User: How can an antibody grip a helical patch where exposed leucines sit among lysines and arginines, calling for both nonpolar cover and charged partners? The target is a uL30-like ferredoxin-like fold domain-containing protein of the large ribosomal subunit.

Target: MSPERLSQSVPDKHSLAFVIRMEKIEGVSLLVKSTIMKLGLKKLFSGVFVKVTPQSMRMLRTVEPYVTCGFPNLKSVRELILKRGQAKINNKTVPLTDNTVIEEHLGQFGVICLEDLIHEIAFPGKHFQQISSFLCPFHLSVARHATKNRVGFLKGMGSPGCRGDRINQLIRQLN

Starting Fv: VH: QITLKESGPTLVKPTQTLTLTCTFSGFSLSTDEVALSWIRQPPGKALEWLASIDYDDDKYYNPSLKSRLTVTKDTSKNQVVLTMTNMDPVDTATYYCARLDIDGDIYWGQGTLVTVSS VL: DIQMTQSPSSLSTSVGDRVTITCRASQDIHRFLAWYQQKPGKAPKLLIYDATTLHSGVASRFSGSGSGTDFTFTISSLQPEDVATYFCQQLLTGTWTFGQGTKLEIK

The predicted pose of the binder on its target:
């Protein structure tokens, strides 16, 4: 199935999206540049979890030419967080290896271990913004799947637009 | 309330350098997420974008005129300055400054007519 | 560089008539399009941004539609004060590009 344009309405079926920056933003308008920065997609091939709301869908519509997005399943959420998950604590990047650190910063939201964090991201609730802001943007890699033909791989894997559930295949290839 | 005012010479001789100043109020080009642009319009013709400068000092130039254009800002004076070298009679136009904000809203100055003739 | 082509270049019609102006982009600009009104001796006035969103204080008889490469601006019932030149503009890139304009007159 081809990527589809993002809807302005909130999808009934999905509460979580994963957004990956696929294109350079050099030369873009202020509108696009500012929205990319608000999403935390400063680097090419960085990815973020986004709670599906009317506001967040409008933001994704604004950056649609430069990102791919889709609806990650629980397996993808878990694998991203376990493999690449990092926290931003006092402007420092810290691996998510110590549940006491998680409890210290997120215990007030009922998140005391890494599995609680995975659950709260996968099933966004009222504290999603605070919980997700604890995570750094994910820095994904094309090098694992790339050889001298990296350009062909990027073109096939990096098409802008919404992939729906097919984002899970892309996540497995870039994680 | 937002205001923008273009100022500079109204008559320039061919080959001279034009310097135009946009003086603004009602926003900050250092703390507000905005861009200022210079656009010109020859009499009876279409608008032509010249250059832009963003709040974070990113600069953009019309590729066909880039070698002749420089845009700078002085945030302490609320000013943006356009310099255009080697003026020619075909450059006679009304020159506007305009402000783009993050919501896509655009506010235009009144413009200033610059005539290039001997 | 993104080219914006407007049609028609001029239009003469009667008060109360429906007016339609089109704008075509040389490449997909999604919804990054604005429409302006410009009266003689005045700066352009923003009417519509994001292809379809009416700017604050703009009369409801003005509307915009389209996405991608083909865009339409409509005045549902022309008023005497709507005599002006109308421009489209793409805002996908930081290098602004305008249509050549459509001059609207009353018969």
């Amino acid at each position: 199935m081809s990527p589809e344009r993002l809807s302005q309405s909130v999808p009934d079926k999905h509460s979580l999206a994963f957004v990956i920056r696929m294109e350079k933003i050099e030369g873009v308008s202020l509108l696009v540049k500012s929205t990319i920065m608000k999403l935390g997609l400063k680097k090419l091939f960085s990815g973020v979890f986004v709670k599906v709301t009317p506001q967040s869908m409008r933001m994704l519509r604004t950056v649609e030419p430069y990102v791919t997005c889709g609806f990650p399943n629980l397996k993808s959420v878990r694998e991203l967080i376990l493999k690449r998950g990092q926290a931003k604590i006092n402007n420092k990047t810290v691996p998510l290896t110590d549940n006491t650190v998680i409890e210290e910063h997120l215990g007030q939201f009922g998140v005391i271990c890494l599995e609680d964090l995975i659950h709260e991201i996968a099933f966004p609730g009222k504290h999603f913004q605070q919980i997700s802001s604890f995570l750094c943007p994910f820095h994904l890699s094309v090098a694992r799947h790339a050889t001298k033909n990296r350009v062909g791989f990027l073109k096939g894997m990096g098409s802008p637009g919404c992939r729906g559930d097919r984002i899970n295949q892309l996540i497995r290839q870039l994680n | 309330q937002i205001t923008l005012k273009e100022s500079g010479p109204t008559l320039v001789k061919p080959t001279q350098t034009l310097t135009l100043t946009c003086t603004f109020s009602g926003f900050s080009l250092s703390t507000d997420e905005v861009a200022l642009s210079w656009i010109r319009q020859p009499p009876g013709k279409a608008l032509e974008w010249l250059a832009s400068i963003d709040y974070d000092d990113d600069k953009y130039y019309n590729p066909s005129l880039k070698s002749r254009l420089t845009v700078t800002k002085d945030t302490s004076k609320n000013q943006v300055v356009l310099t255009m070298t080697n003026m020619d009679p075909v450059d006679t136009a009304t020159y506007y400054c305009a402000r783009l904000d993050i919501d896509g809203d655009i506010y235009w100055g009144q413009g200033t007519l610059v005539t290039v003739s001997s | 560089d993104i080219q914006m082509t407007q049609s028609p270049s001029s239009l003469s019609t009667s008060v109360g008539d429906r007016v339609t102006i089109t704008c075509r982009a040389s490449q997909d600009i999604h919804r990054f399009l604005a429409w302006y009104q410009q009266k003689p001796g005045k700066a352009p006035k923003l009417l519509i941004y994001d292809a379809t969103t009416l700017h604050s204080g703009v009369a409801s008889r003005f509307s915009g539609s389209g996405s991608g490469t083909d865009f339409t601006f409509t005045i549902s019932s022309l008023q005497p004060e709507d005599v002006a030149t109308y421009f489209c503009q793409q805002l996908l890139t930081g290098t602004w590009t305008f249509g050549q304009g459509t001059k609207l007159e009353i018969k």

Model: All structures and outcomes here come from computation, with nothing measured experimentally. Numbering runs sequentially along each chain, and each mutant is compared with the reference, the best design so far.

User: Heavy-chain D54 salt-bridges target K33, and light-chain L91 makes a backbone hydrogen bond to target S29. Verdict on D54→E with L91→I?

Model: Predicted neutral, so neither is kept. Both interactions survive, which may explain the tie despite added packing on target L30 and L31.

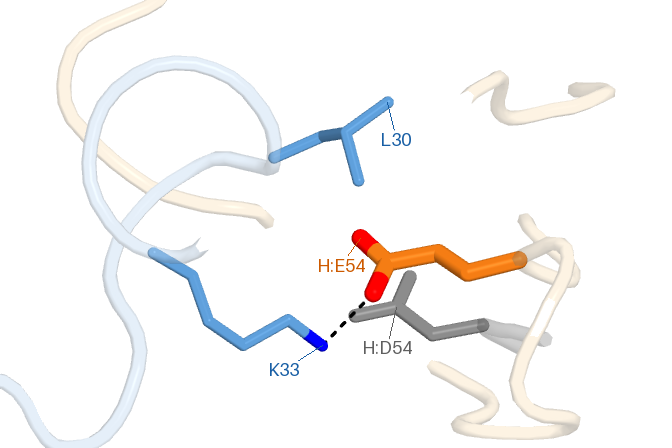
Heavy-chain D54→E beside target L30 and K33, with the old side chain gray, the new orange and target residues blue. The close-ups each come from a single predicted structure, whose polar contacts are dashed; the text follows the consensus of the predictions, so the two can differ.

User: Heavy-chain Y60 touches target G27, while light-chain H30 contacts target R5 and P65. Is a mutant combining heavy-chain D54→L and Y60→R with light-chain H30→Y a poorer binder?

Model: No, it is predicted to bind better and becomes the reference. The leucine trades a salt bridge for packing on target L30 and K33, the arginine hydrogen-bonds to the target backbone at G27 and V28, and the tyrosine lies against target R5, E64 and P65. Any could contribute.

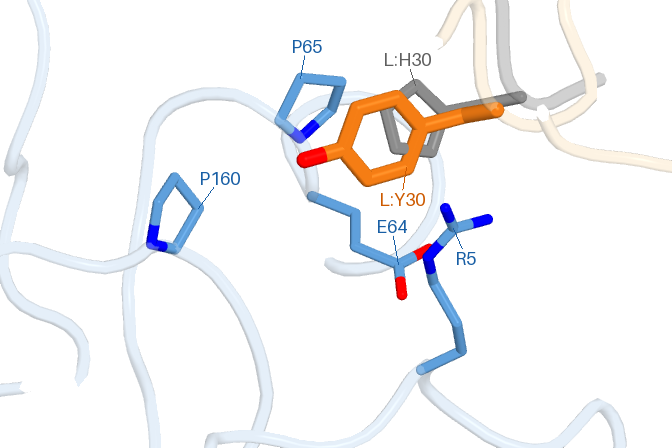
Light-chain H30→Y with target R5, E64 and P65.

User: Heavy-chain E33 bonds to target S34 and K38; light-chain F32 rests on target T62 and P65. Would you keep or drop E33→S with F32→Y?

Model: Drop it; predicted binding suffers greatly. The tyrosine adds hydrogen bonds to the target backbone, but serine loses the salt bridge to target K38, a plausible cost.

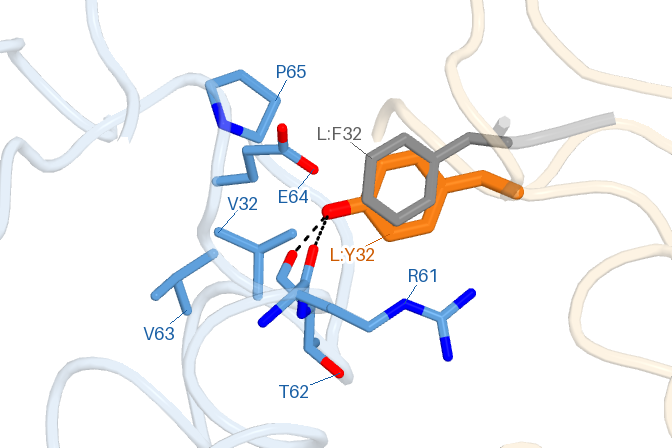
Light-chain F32→Y with target V32, R61, T62 and P65.

User: Heavy-chain A35 touches target L30; light-chain T53 has no lasting contact. Do A35→S and T53→S push affinity up or down?

Model: Neither direction, as modelled, so the reference stands. The heavy-chain serine only grazes target L30, and the other finds no steady partner.

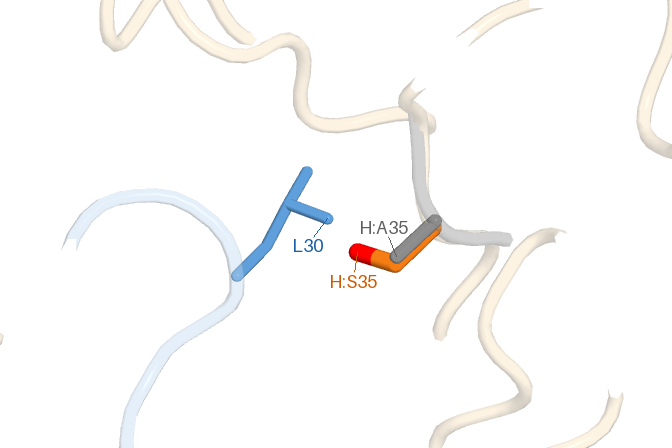
Heavy-chain A35→S beside target L30.

User: Heavy-chain I102 meets target L30, and light-chain L91 now just brushes target S29. Does heavy-chain I102→V with light-chain T53→S and L91→D lose or gain affinity?

Model: It loses predicted affinity and is discarded. Valine still meets target L30, but light-chain G94 loses its backbone bond to target G27. The aspartate gains no partner, perhaps leaving its charge poorly accommodated.

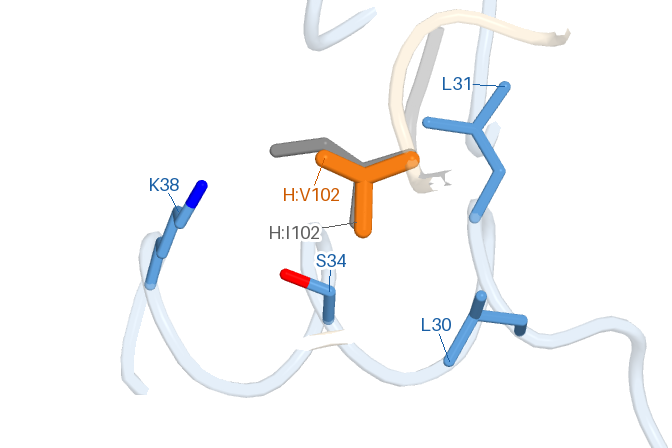
Heavy-chain I102→V with target L30, L31, S34 and K38.

User: Do light-chain T53→S and L91→D alone, at those same loosely engaged positions, improve complementarity?

Model: No, predicted binding worsens sharply, and the pair is dropped. No reliable pose emerges to explain why. Comparison with the previous mutant suggests that the valine softens the loss.

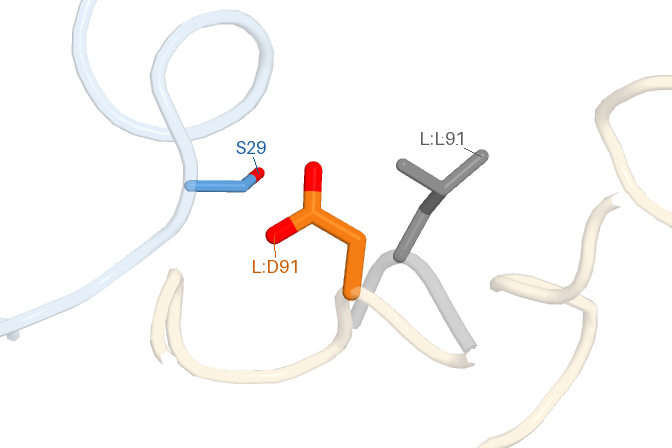
Light-chain L91→D near target S29.

User: Heavy-chain E33 pairs with target K38, and light-chain L92 leans on target P65. Verdict on E33→Q with L92→H?

Model: Detrimental in the prediction, so the reference stays. The pose shifts, with glutamine contacting target Q55 and M59 and histidine bonding to target S29 and Y66. The bridge to target K38 disappears, as does that between heavy-chain D56 and target K33, which may outweigh the gains.

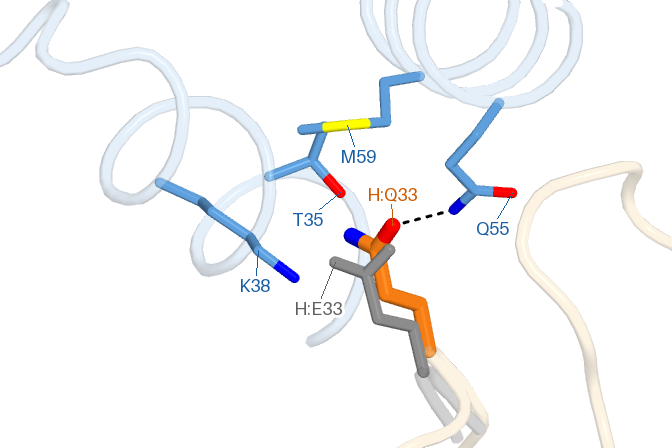
Heavy-chain E33→Q with target K38, Q55 and M59, the old binder overlaid on the new pose.

User: Neither heavy-chain G104 nor light-chain T53 steadily touches the target. Is the G104→H, T53→S mutant a poorer binder?

Model: No, a better one by prediction, and both mutations carry forward. Histidine skims target L31, which heavy-chain I102 now also contacts. The serine remains unengaged, so better cover of that leucine seems the likelier cause.

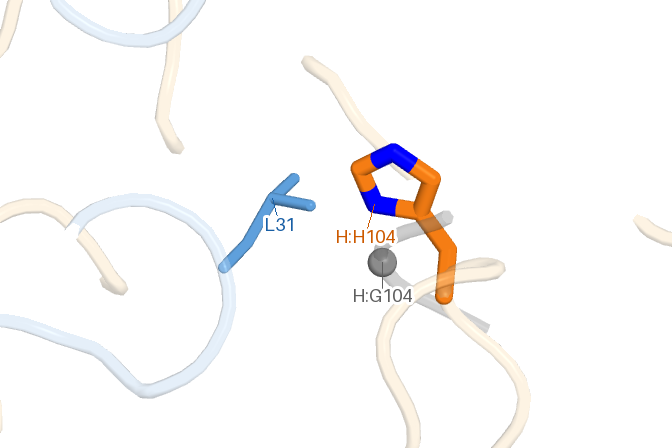
Heavy-chain G104→H beside target L31.

User: Heavy-chain L36 has no stable target contact. Keep or drop L36→M with heavy-chain H104→L, replacing the histidine near target L31?

Model: Drop it; modelled binding suffers. Neither new residue holds a contact, and heavy-chain I102 leaves target L31. That loss may outweigh a new salt bridge between light-chain D50 and target R61.

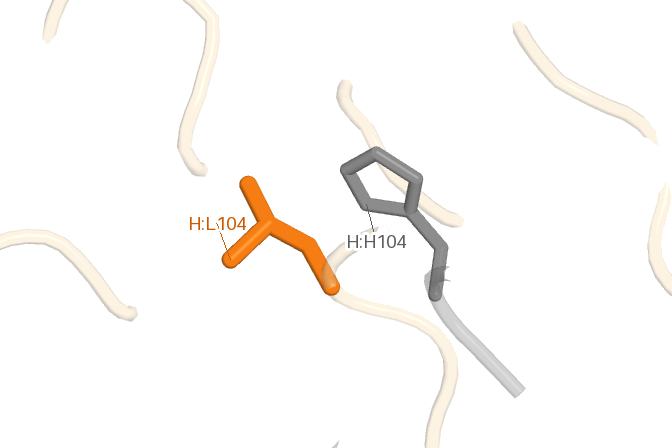
Heavy-chain H104→L, the old binder overlaid on the new pose, with no target residue close enough to draw.

User: Light-chain L91 brushes target S29, and light-chain L92 rests on target P65. Do L91→D and L92→R move affinity up or down?

Model: Up, as computed, giving a new reference. In a shifted pose, aspartate packs against target S29 and hydrogen-bonds to target L30's backbone, while arginine's backbone pairs with that of S29. The aspartate appears in two earlier losers, so its value probably depends on its neighbour and the pose.

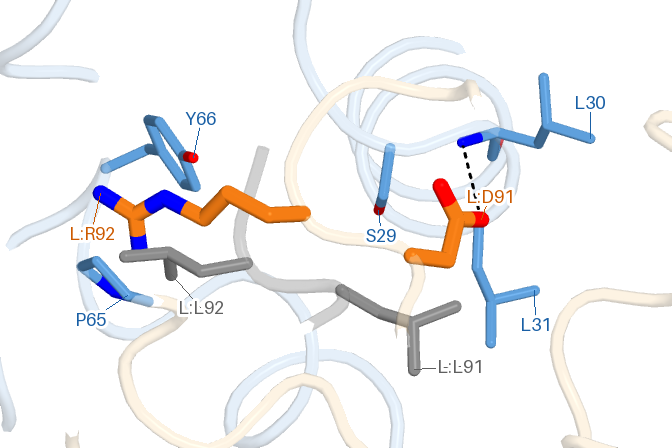
Light-chain L91→D and L92→R with target S29, L30, P65 and Y66.

User: Heavy-chain D58 salt-bridges target K33, light-chain S53 now hydrogen-bonds to target R61, and light-chain G94 skims target V28 through L30. Is affinity lost or gained with D58→Y, S53→D and G94→A?

Model: Much predicted affinity is lost, and the mutant is rejected. Without a trustworthy pose, removing a charge partner and crowding the glycine's position are only possible explanations.

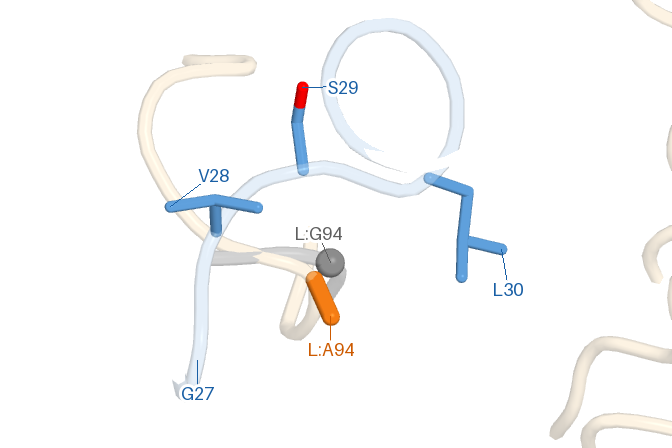
Light-chain G94→A with target G27 through L30.

User: Heavy-chain H104 now covers target L31 and hydrogen-bonds to target T62; light-chain T93 grazes target G27 through S29. Do H104→V and T93→L improve complementarity?

Model: No, computed binding is far worse, so neither stays. The pose moves, the leucine makes only glancing contacts, and valine scarcely reaches target L31. Losing histidine's packing and hydrogen bond plausibly hurts.

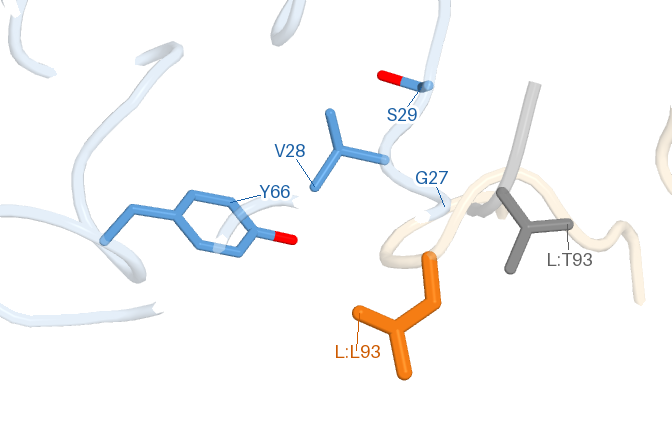
Light-chain T93→L with target G27, V28, S29 and Y66.

User: Heavy-chain A35 touches target L30, and heavy-chain I102 now spans target L31, S34, T35, K38 and M59. Verdict on A35→S with I102→V?

Model: Predicted beneficial, and this becomes the reference. Serine retains the contact with target L30, while valine keeps only target S34, T35 and K38. These contacts do not explain the gain.

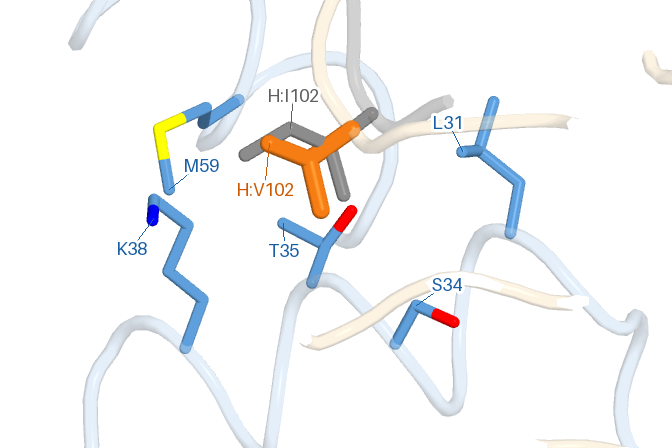
Heavy-chain I102→V with target L31, S34, T35, K38 and M59.

User: Heavy-chain Y55 hardly reaches target M37, and heavy-chain D58 pairs with target K33. Do Y55→W and D58→E make a poorer binder?

Model: No, an equivalent one by prediction, so the reference holds. Tryptophan lies across target K33, S34 and M37, and glutamate preserves the salt bridge. Heavy-chain S35 loses its packing on target L30, possibly offsetting the extra contact.

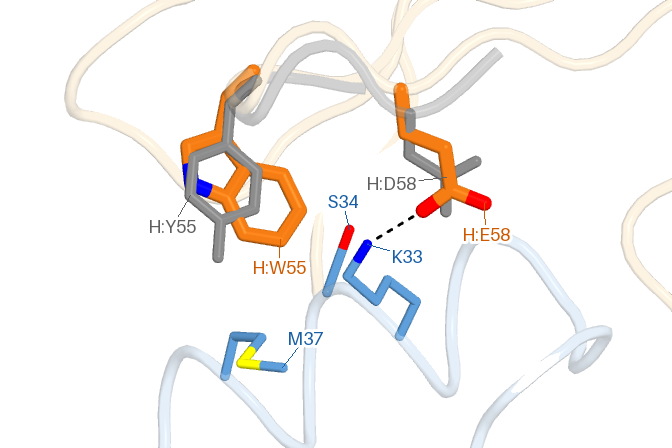
Heavy-chain Y55→W and D58→E with target K33, S34 and M37.

User: Which design comes out best overall?

Model: The current reference, predicted to bind far better than the start, with a confidently modelled interface. It carries heavy-chain A35→S, D54→L, Y60→R, I102→V and G104→H, plus light-chain H30→Y, T53→S, L91→D and L92→R.

Final Fv: VH: QITLKESGPTLVKPTQTLTLTCTFSGFSLSTDEVSLSWIRQPPGKALEWLASILYDDDKRYNPSLKSRLTVTKDTSKNQVVLTMTNMDPVDTATYYCARLDVDHDIYWGQGTLVTVSS VL: DIQMTQSPSSLSTSVGDRVTITCRASQDIYRFLAWYQQKPGKAPKLLIYDATSLHSGVASRFSGSGSGTDFTFTISSLQPEDVATYFCQQDRTGTWTFGQGTKLEIK

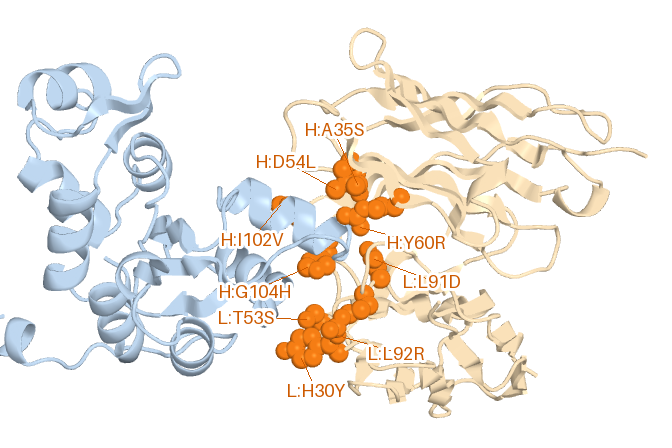
The final complex, target pale blue and binder pale orange, with mutated side chains as orange spheres.

User: What does this target want from a binder?

Model: The predictions favor covered leucines flanked by acids. Heavy-chain L54 and R60 cover target L30, the arginine also bonding to the target backbone. Heavy-chain L100 and H104 cover target L31, the histidine also hydrogen-bonding to target T62. Acidic heavy-chain E33 pairs with target K38, beside the compact heavy-chain V102, and heavy-chain D56 and D58 pair with target K33. Aromatic light-chain Y30 and F32 rest against target P65.

Because mutations come in groups, individual credit is tentative. Still, the predictions disfavor mutants that neutralize heavy-chain E33 or D58, replace heavy-chain H104 with an aliphatic residue, or introduce light-chain D91 without the neighbouring arginine.